# A nanobody against a Paracoccaceae Lrp/AsnC regulator

## The starting design

The target was an Lrp/AsnC family transcriptional regulator from a Paracoccaceae bacterium, possibly just one domain of the protein.

Target sequence: MDRIDLVDRMILMELQKNSNQPLDQIAEAVGKSKTPVWLRMKRLAEKGIIKKFTVDVDFEKIGFEACFFVFIKTSEHEAGWQKQFLKAIRGRPEVLEAHRLAGDFDYILKVRVENAKAYDKFYQELIRQVKIYNVTALISMEEIKSTNELNLTSVADLEKSQEDE

Starting nanobody (VHH): QVQLQESGGGLVQAGGSLRLSCAVSGSNFSIIMIDWYRQAPGKQRELVASLMVIGKPGYADSVKGRFTITRDNAKNTVYLQMNSLKPEDTAVYYCHALVYSEDTDEGQTDYWGQGTQVTVSS

Here is the predicted structure of the unmutated complex.
């Protein structure tokens, strides 16, 4: 069965808190011995549920003080334009996230740079690579919350409640 | 592309030791996990040991306490130290790597080595 269960979700939540904790500690937290936990972690990685291991960096402390949310609206919906746009975005390390949206805007970018002058340089280089019609850039004044820790049990609890009928 | 090369197999007497090596070569990838599998004649391939890049080794019950998986980042090589070998450990041992690459749309992919024969005589 390819579905993940409650124990798998608890393991993922422990890893979200601290992936560096010993396997013994993870096993104790989820109420299992080490071997079942290790096998579950291996399967979660093989299924792509655990994507990769990386570190969370405080960008402001090392000089990347500006974060922009860039909303893009385009009348260009043909495959040729989209291919050029995606290639340009994927080639820019300043772009930390890019999403295609439903609604009044077509795309949003999260851009991390040193300052507003660096943003302008990034923008000028981007528009040389691809035609962008309508751009609204908003600077983030304060990062109030940024986390990758999600409560992973809520969907399973809902499904179990419905099945009890 | 990523390539895996196993070495270190051979013939050994029961109670002896061998160290298998898996050299990982290639560019533009991050290792997520490296495993050792084995397949004895007439049996299905089975997991022997696994090492996540974050340092969480795990072992099949049949080899716990006898086998140790380690990684040498300087040589980009993973080792399986096999002690107190038994005839039941006779098999072809395969290295397997799960990797991530941002250069491809697929992200994750896996690779297998060609295998190395371990024979334990009684």
């Amino acid at each position: 069965m390819d579905r993940i269960d409650l124990v798998d979700r608890m393991i993922l939540m422990e890893l979200q808190k601290n992936s560096n904790q010993p396997l013994d500690q993870i096993a104790e937290a989820v109420g299992k011995s080490k071997t079942p936990v290790w096998l579950r972690m291996k399967r979660l990685a093989e299924k792509g549920i655990i994507k990769k291991f990386t570190v969370d960096v405080d960008f402001e402390k090392i000089g990347f003080e500006a974060c922009f949310f860039v909303f893009i609206k385009t009348s260009e919906h043909e495959a040729g334009w989209q291919k050029q746009f995606l290639k340009a975005i994927r080639g820019r390390p300043e772009v930390l996230e890019a999403h295609r949206l439903a609604g009044d805007f077509d795309y949003i970018l999260k851009v991390r740079v040193e300052n507003a002058k660096a943003y302008d340089k990034f923008y000028q280089e981007l528009i040389r690579q691809v035609k962008i019609y309508n751009v609204t850039a908003l600077i983030s004044m304060e990062e109030i919350k940024s986390t990758n820790e999600l409560n992973l049990t809520s969907v399973a609890d809902l499904e179990k409640s419905q099945e009890d009928e | 592309q990523v390539q895996l090369q196993e070495s270190g197999g051979g013939l050994v007497q029961a109670g002896g030791s061998l160290r298998l090596s898996c050299a990982v070569s290639g560019s533009n990838f991050s290792i997520i996990m490296i495993d050792w599998y084995r397949q004895a004649p007439g049996k299905q391939r089975e997991l022997v040991a696994s090492l996540m890049v974050i340092g969480k080794p795990g072992y099949a019950d049949s080899v716990k306490g006898r086998f140790t998986i380690t990684r040498d980042n300087a040589k980009n090589t993973v080792y399986l130290q096999m002690n107190s070998l038994k005839p039941e450990d006779t098999a072809v041992y395969y290295c397997h790597a799960l990797v991530y690459s941002e250069d491809t749309d697929e992200g994750q992919t896996d690779y297998w080595g060609q295998g190395t024969q371990v024979t334990v005589s009684s």

Residues are numbered sequentially along each chain, without an antibody numbering scheme. All structures and effects here were computed, and none was confirmed by experiment.

The nanobody sat across the target helix carrying W38, M41, K42 and A45, and over the loop from I50 to F53. Its framework residues L47 and Y37, with D35 of CDR1, gathered around target K42. Binder I32, V53 and I54 lay against target F53. In CDR2, M52 and K56 touched target M41, and K56 also hydrogen-bonded to the backbone of target S19 and Q21. CDR3 followed the target's I50–K52 stretch, where binder E102 formed a salt bridge with K52.

Each step mutated the baseline, meaning the best design up to that point.

## CDR2 and the target's M41

Step 1 combined M52Y, K56F and Q108Y, and predicted affinity fell sharply. The model could no longer place the nanobody reliably. Binder M52 and K56 had rested on target M41, while K56 and Q108 had supplied hydrogen bonds to the target backbone. Three new aromatic rings may have crowded the interface, but none could be blamed individually.

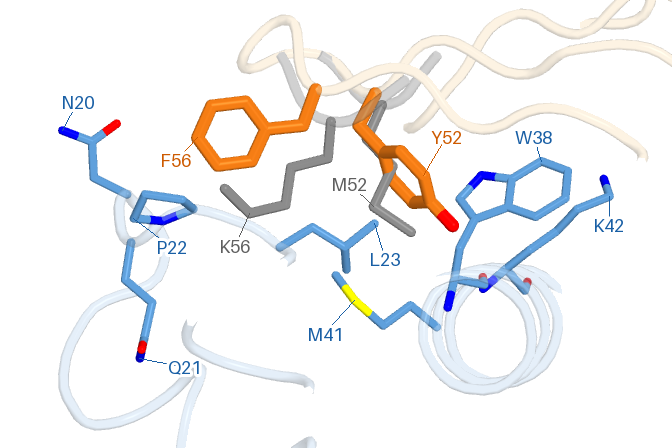
M52Y and K56F laid onto the earlier design's pose near target L23, W38, M41 and K42, with old side chains gray, new ones orange and target residues blue. The close-ups each come from a single predicted structure, whose polar contacts are dashed; some don't hold up in repeat predictions, and the text doesn't count them.

Step 2 introduced M52F, I54T and D105E, which together were predicted to be beneficial. Where binder M52 had packed only on target M41, the phenylalanine also reached K42, A45 and F53. Binder T54 kept the contact with target F53 and added S19, and the longer E105 settled against target R90, which the aspartate had only grazed. A flat, nonpolar ring plausibly suited the greasy patch around M41, although the mutations shared the credit. All three entered the baseline.

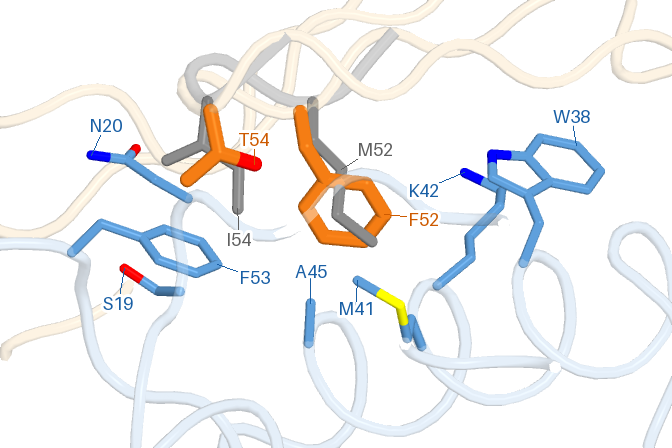
M52F and I54T beside target S19, M41, K42, A45 and F53.

In step 3, F52V, K56Y and G58A proved strongly deleterious in the prediction, and no dependable pose emerged. Valine was probably too short to cover what binder F52 had covered. Tyrosine replaced a lysine that had bonded to the target backbone and lain along target L23 and I26, and alanine added a methyl group close to target W38. Any of these could have contributed.

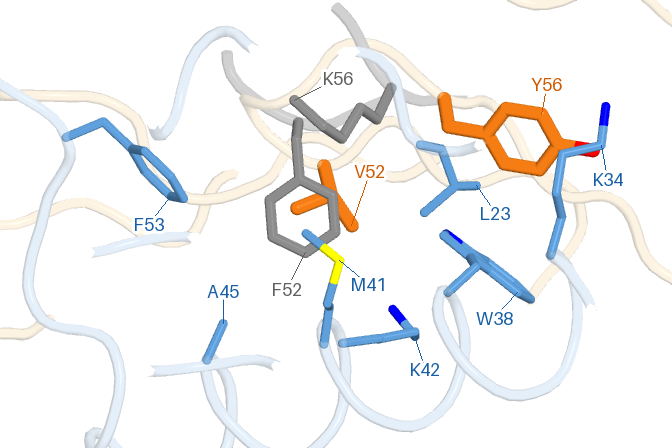
K56Y and F52V near target L23, W38, M41 and F53.

## Around the target's F53

Step 4 tried I32Y, V53I and Y59I, and predicted affinity dropped steeply. The placement of the nanobody again became uncertain. Binder I32 and V53 had both leaned on target F53, whereas Y59 had only brushed target W38. Enlarging two residues that met the same ring may have left too little room.

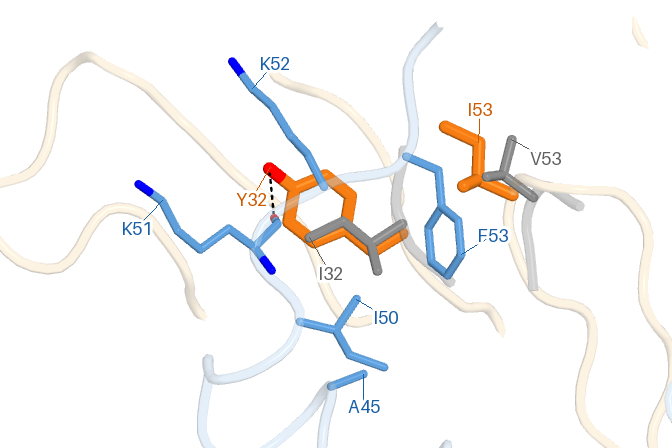
I32Y and V53I next to the target's I50–F53 loop.

The pair I32L and Q108W, in step 5, was also predicted to be highly deleterious and gave no trustworthy complex. Leucine kept the size of binder I32 but changed its branching against target F53. Tryptophan removed the amide with which binder Q108 had bonded to the backbone of target A45 and I50. The two effects could not be separated.

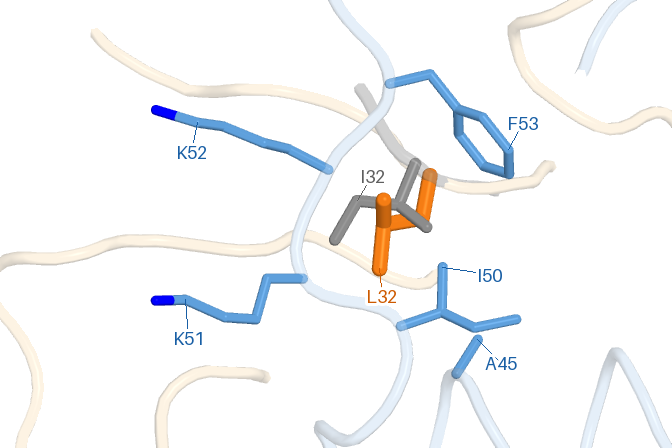
I32L beside target A45, K52 and F53.

Step 6 made the single mutation T54S, and predicted affinity fell. Serine still touched target F53 but no longer packed on target S19, and binder Q108 lost its bond to the backbone of target I50. Since serine retains the hydroxyl, threonine's methyl group appeared to be what helped fill this space.

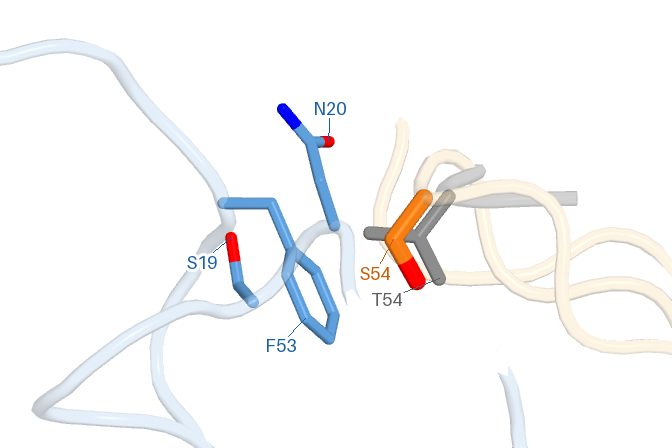
T54S with target S19, N20 and F53.

## The CDR3 tip and the target's W38 face

In step 7, D103Y raised predicted affinity. The aspartate had made no lasting contact, and the tyrosine only skimmed target R90, G91 and P93. Elsewhere, binder F52 gained target W38 and binder Y100 formed a hydrogen bond with target K51, while binder L47, K56 and Q108 each gave up some contact. Such light contact at the mutated site did not clearly explain the gain, which may have come from a shift in how the loop sat. Y103 joined the baseline.

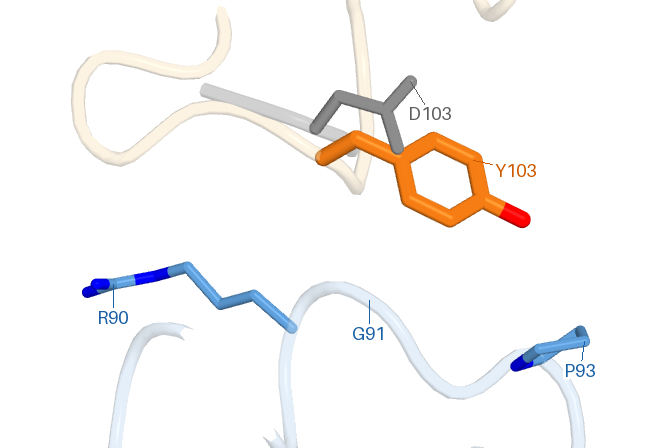
D103Y near target R90, G91 and P93.

Step 8 paired S30T with S50T and was predicted to be deleterious. Binder T30 came only faintly into contact with target F53, and T50 did what the serine had done, packing on target W38 and bonding to K42. Binder M33 and K64 gained contacts, but F52 lost target A45 and Y100 lost its bond to target K51. The local contacts offered no clear cause.

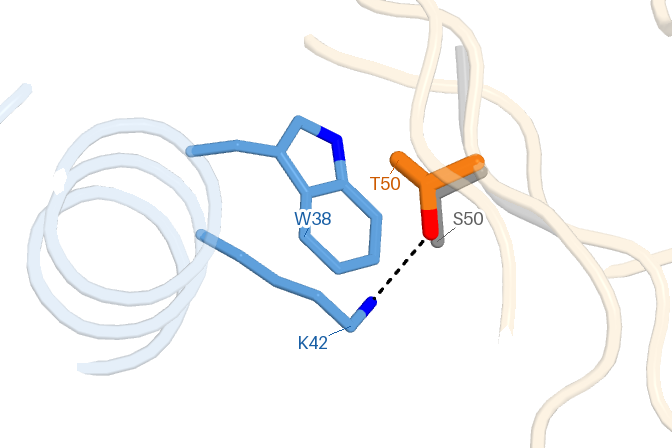
S50T beside target W38 and K42.

With T54E, Y103V and E105R in step 9, predicted affinity fell a long way. Binder E54 still lay against target F53, but it put a charge next to a nonpolar ring. V103 lost the tyrosine's light touch on the target, and R105 brought a positive charge up to target R90, where the glutamate had been complementary. Repulsion and a poorly accommodated charge were both plausible causes.

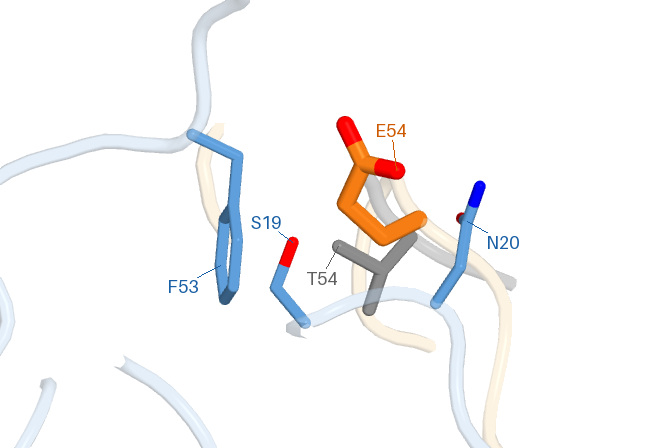
T54E with target S19, N20 and F53.

## The patch from the target's L23 to F53

Step 10 brought together I32E, K56L and E102Q, a set predicted to be deleterious. Binder E32 traded packing on target F53 for a bond to its backbone and contact with target K52. L56 gave up the lysine's backbone bonds and lay on target L23 and M41. Q102, being uncharged, lost the salt bridge to target K52, and binder Y100 came away from target K51. The losses along this target loop may have outweighed any benefit from the leucine.

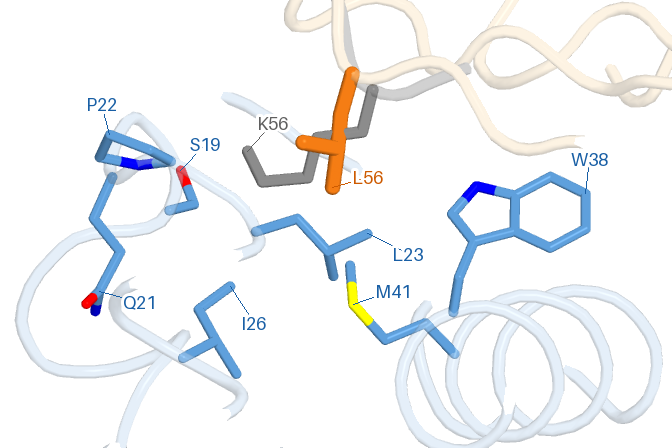
K56L near target S19, Q21, L23 and M41.

F52L alone, in step 11, lowered predicted affinity. The phenylalanine had spanned target W38, M41, K42, A45 and F53, whereas leucine reached only M41. Binder Y100 also lost its bond to target K51. Being hydrophobic was apparently not enough here, and the breadth of the ring seemed to matter.

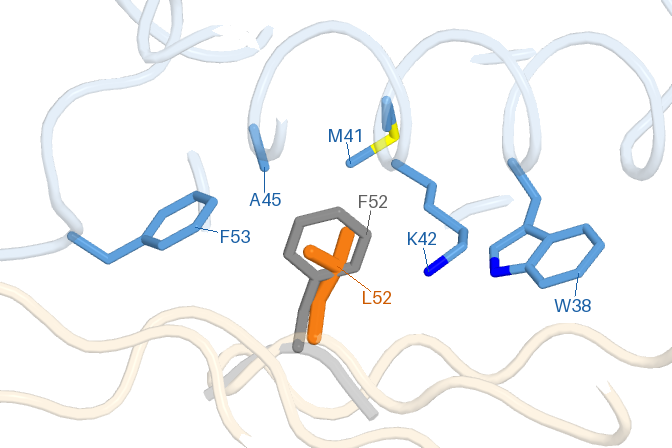
F52L among target W38, M41, K42, A45 and F53.

Step 12 combined S50T and K56I, and predicted affinity rose. Binder I56 dropped the bonds to the backbone of target S19 and Q21, kept target L23 and added M41. T50 made only slight contact with target W38 and K42, while binder Y37 bonded to K42. Binder M33 spread onto target A45 and E46 as F52 withdrew from W38 and A45.

A branched, nonpolar side chain probably suited the L23–M41 patch better than a charged one. S50T had also been part of the unfavorable step 8, which pointed toward K56I, but neither was tested alone. Both were carried forward.

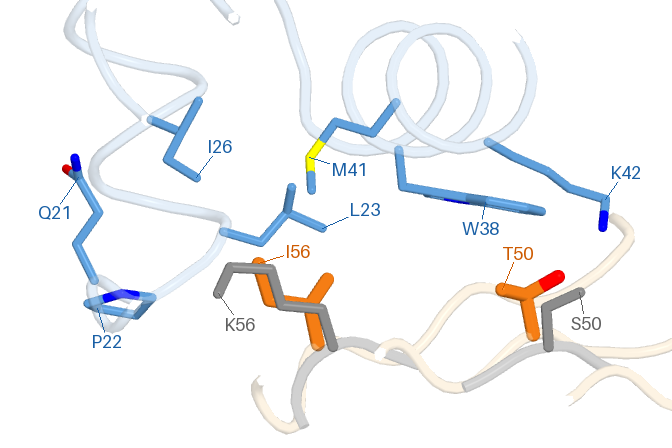
K56I and S50T with target L23, W38, M41 and K42.

## The edges of CDR2 and CDR3

Step 13, P57T, was predicted to be neutral. Proline and threonine both just grazed target L23 and W38, so this position seemed to contribute little to the interface. The baseline kept its proline.

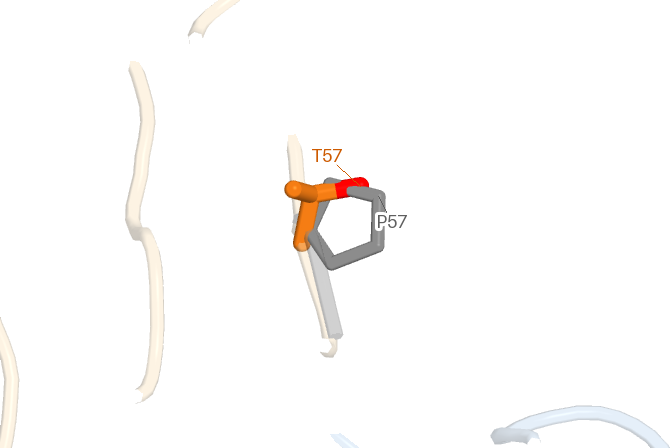
P57T, with no target residue close enough to be drawn.

T104A, in step 14, left predicted affinity essentially unchanged. Alanine lost the threonine's faint contact with target R90, while binder E105 formed a salt bridge with that arginine. The new pairing brought no net gain, perhaps because it lay at the rim, and the mutation was not kept.

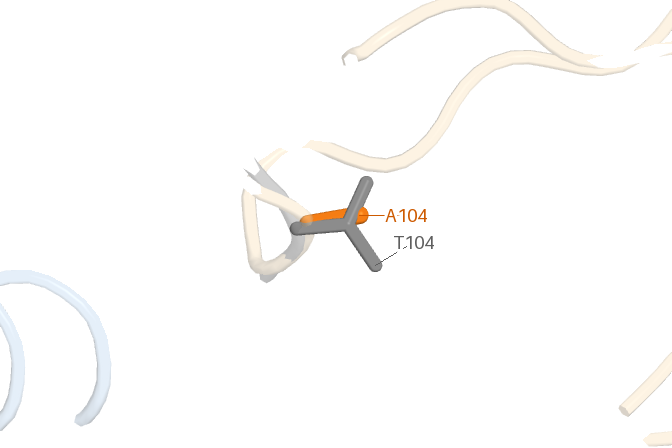
T104A, shown without target residues because none lay near enough.

Step 15 changed three neighbors with P57E, G58T and Y59L, and was predicted to be severely deleterious. Binder E57 and L59 remained marginal, while T58 packed on target L23 and W38. Binder T50 and T54 gained hydrogen bonds, but F52 lost target K42 and K64 lost its bond to target T35. The contacts did not account for so large a fall. Replacing glycine with a branched residue may have strained CDR2.

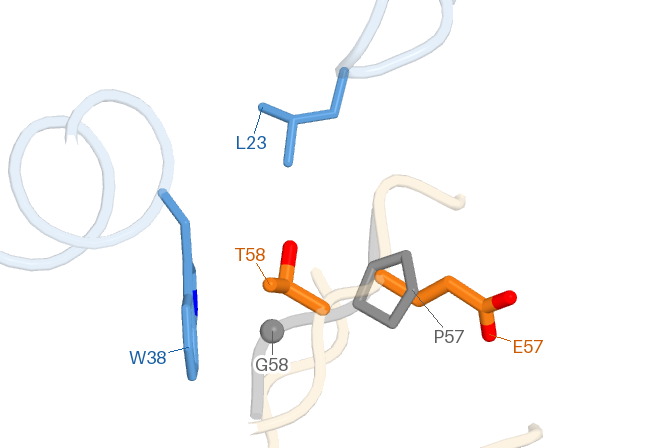
G58T and P57E beside target L23 and W38.

## The target's K51–F53 loop

In step 16, T54F caused a large fall in predicted affinity. The phenylalanine packed on target S19 and F53, just as threonine had, so the contacts alone gave no explanation. Taken with the result for serine, this suggested a space of limited size that threonine filled and a ring overfilled.

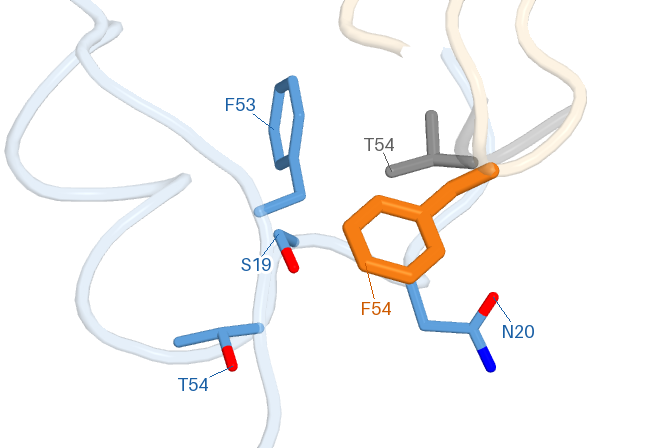
Binder mutation T54F near the target's S19, N20 and F53.

Step 17 applied Y100Q and E102Y, and the prediction was deleterious. Binder Q100 kept target K52 but no longer lay along K51, and Y102 lost the salt bridge to K52 without finding another partner. New polar contacts from binder E105 and Q108 did not compensate. As in step 10, losing the acid at position 102 accompanied a decline, though in both cases other mutations were present.

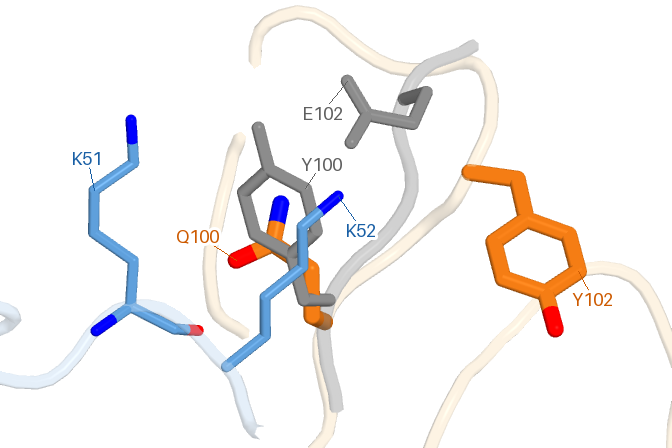
Y100Q and E102Y next to target K51 and K52.

Step 18 tested I32Y by itself, and predicted affinity collapsed. The isoleucine had packed on target F53, and with tyrosine the model found no convincing pose. This mutation could therefore have been enough to explain step 4, probably because the ring was too bulky for the site.

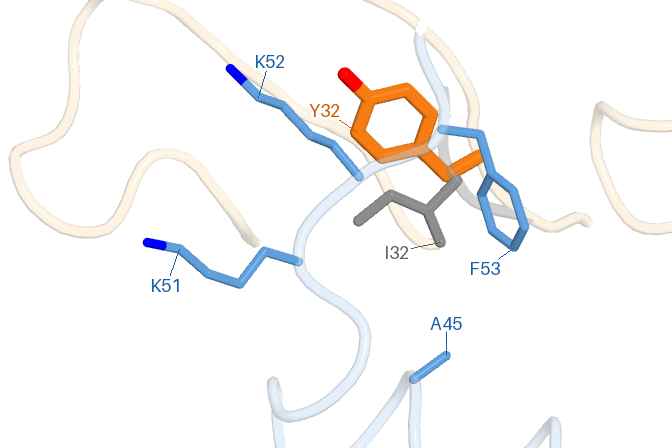
I32Y beside target A45, K51, K52 and F53.

## The resulting interface

The best design was the baseline established in step 12. It carried S50T, M52F, I54T, K56I, D103Y and D105E, had a confidently modelled interface, and was predicted to bind far better than the starting nanobody.

Final nanobody: QVQLQESGGGLVQAGGSLRLSCAVSGSNFSIIMIDWYRQAPGKQRELVATLFVTGIPGYADSVKGRFTITRDNAKNTVYLQMNSLKPEDTAVYYCHALVYSEYTEEGQTDYWGQGTQVTVSS

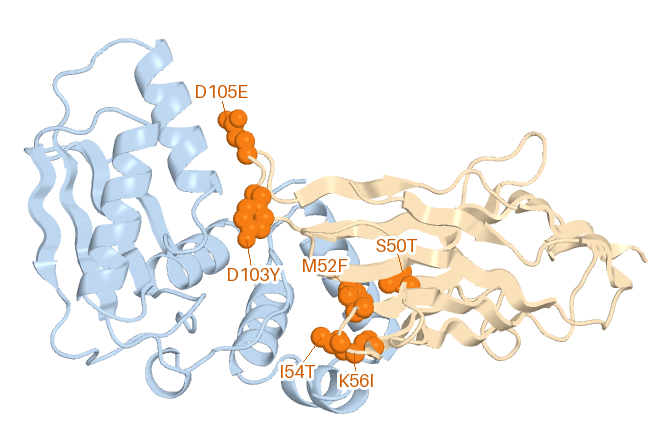
The whole final complex, with the target pale blue, the binder pale orange and the side chains that differ from the start as orange spheres.

## What this target wants from a binder

The predictions favored close nonpolar packing across target L23, M41 and F53. Binder position 52 did best with phenylalanine, and position 54 with the small, branched threonine. Isoleucine was preferred at position 32 and, in company with T50, at position 56. These sites appeared sensitive to shape as well as to hydrophobicity.

Around that core, the favored designs matched the target's basic residues. Binder D35 and Y37 met target K42, although neither was varied. Binder Y100 and E102 held target K51 and K52, Q108 bonded to the nearby target backbone, and E105 faced target R90. Tyrosine outperformed aspartate at position 103, while positions 57 and 104 tolerated the substitutions tried.

The clearest things to avoid, according to the predictions, were tyrosine at binder position 32, phenylalanine or serine at 54, and leucine at 52. Evidence from combined mutations also argued, less firmly, against aromatic rings at 56 or 108, replacing G58, removing the acid at 102, and placing a positive charge opposite target R90.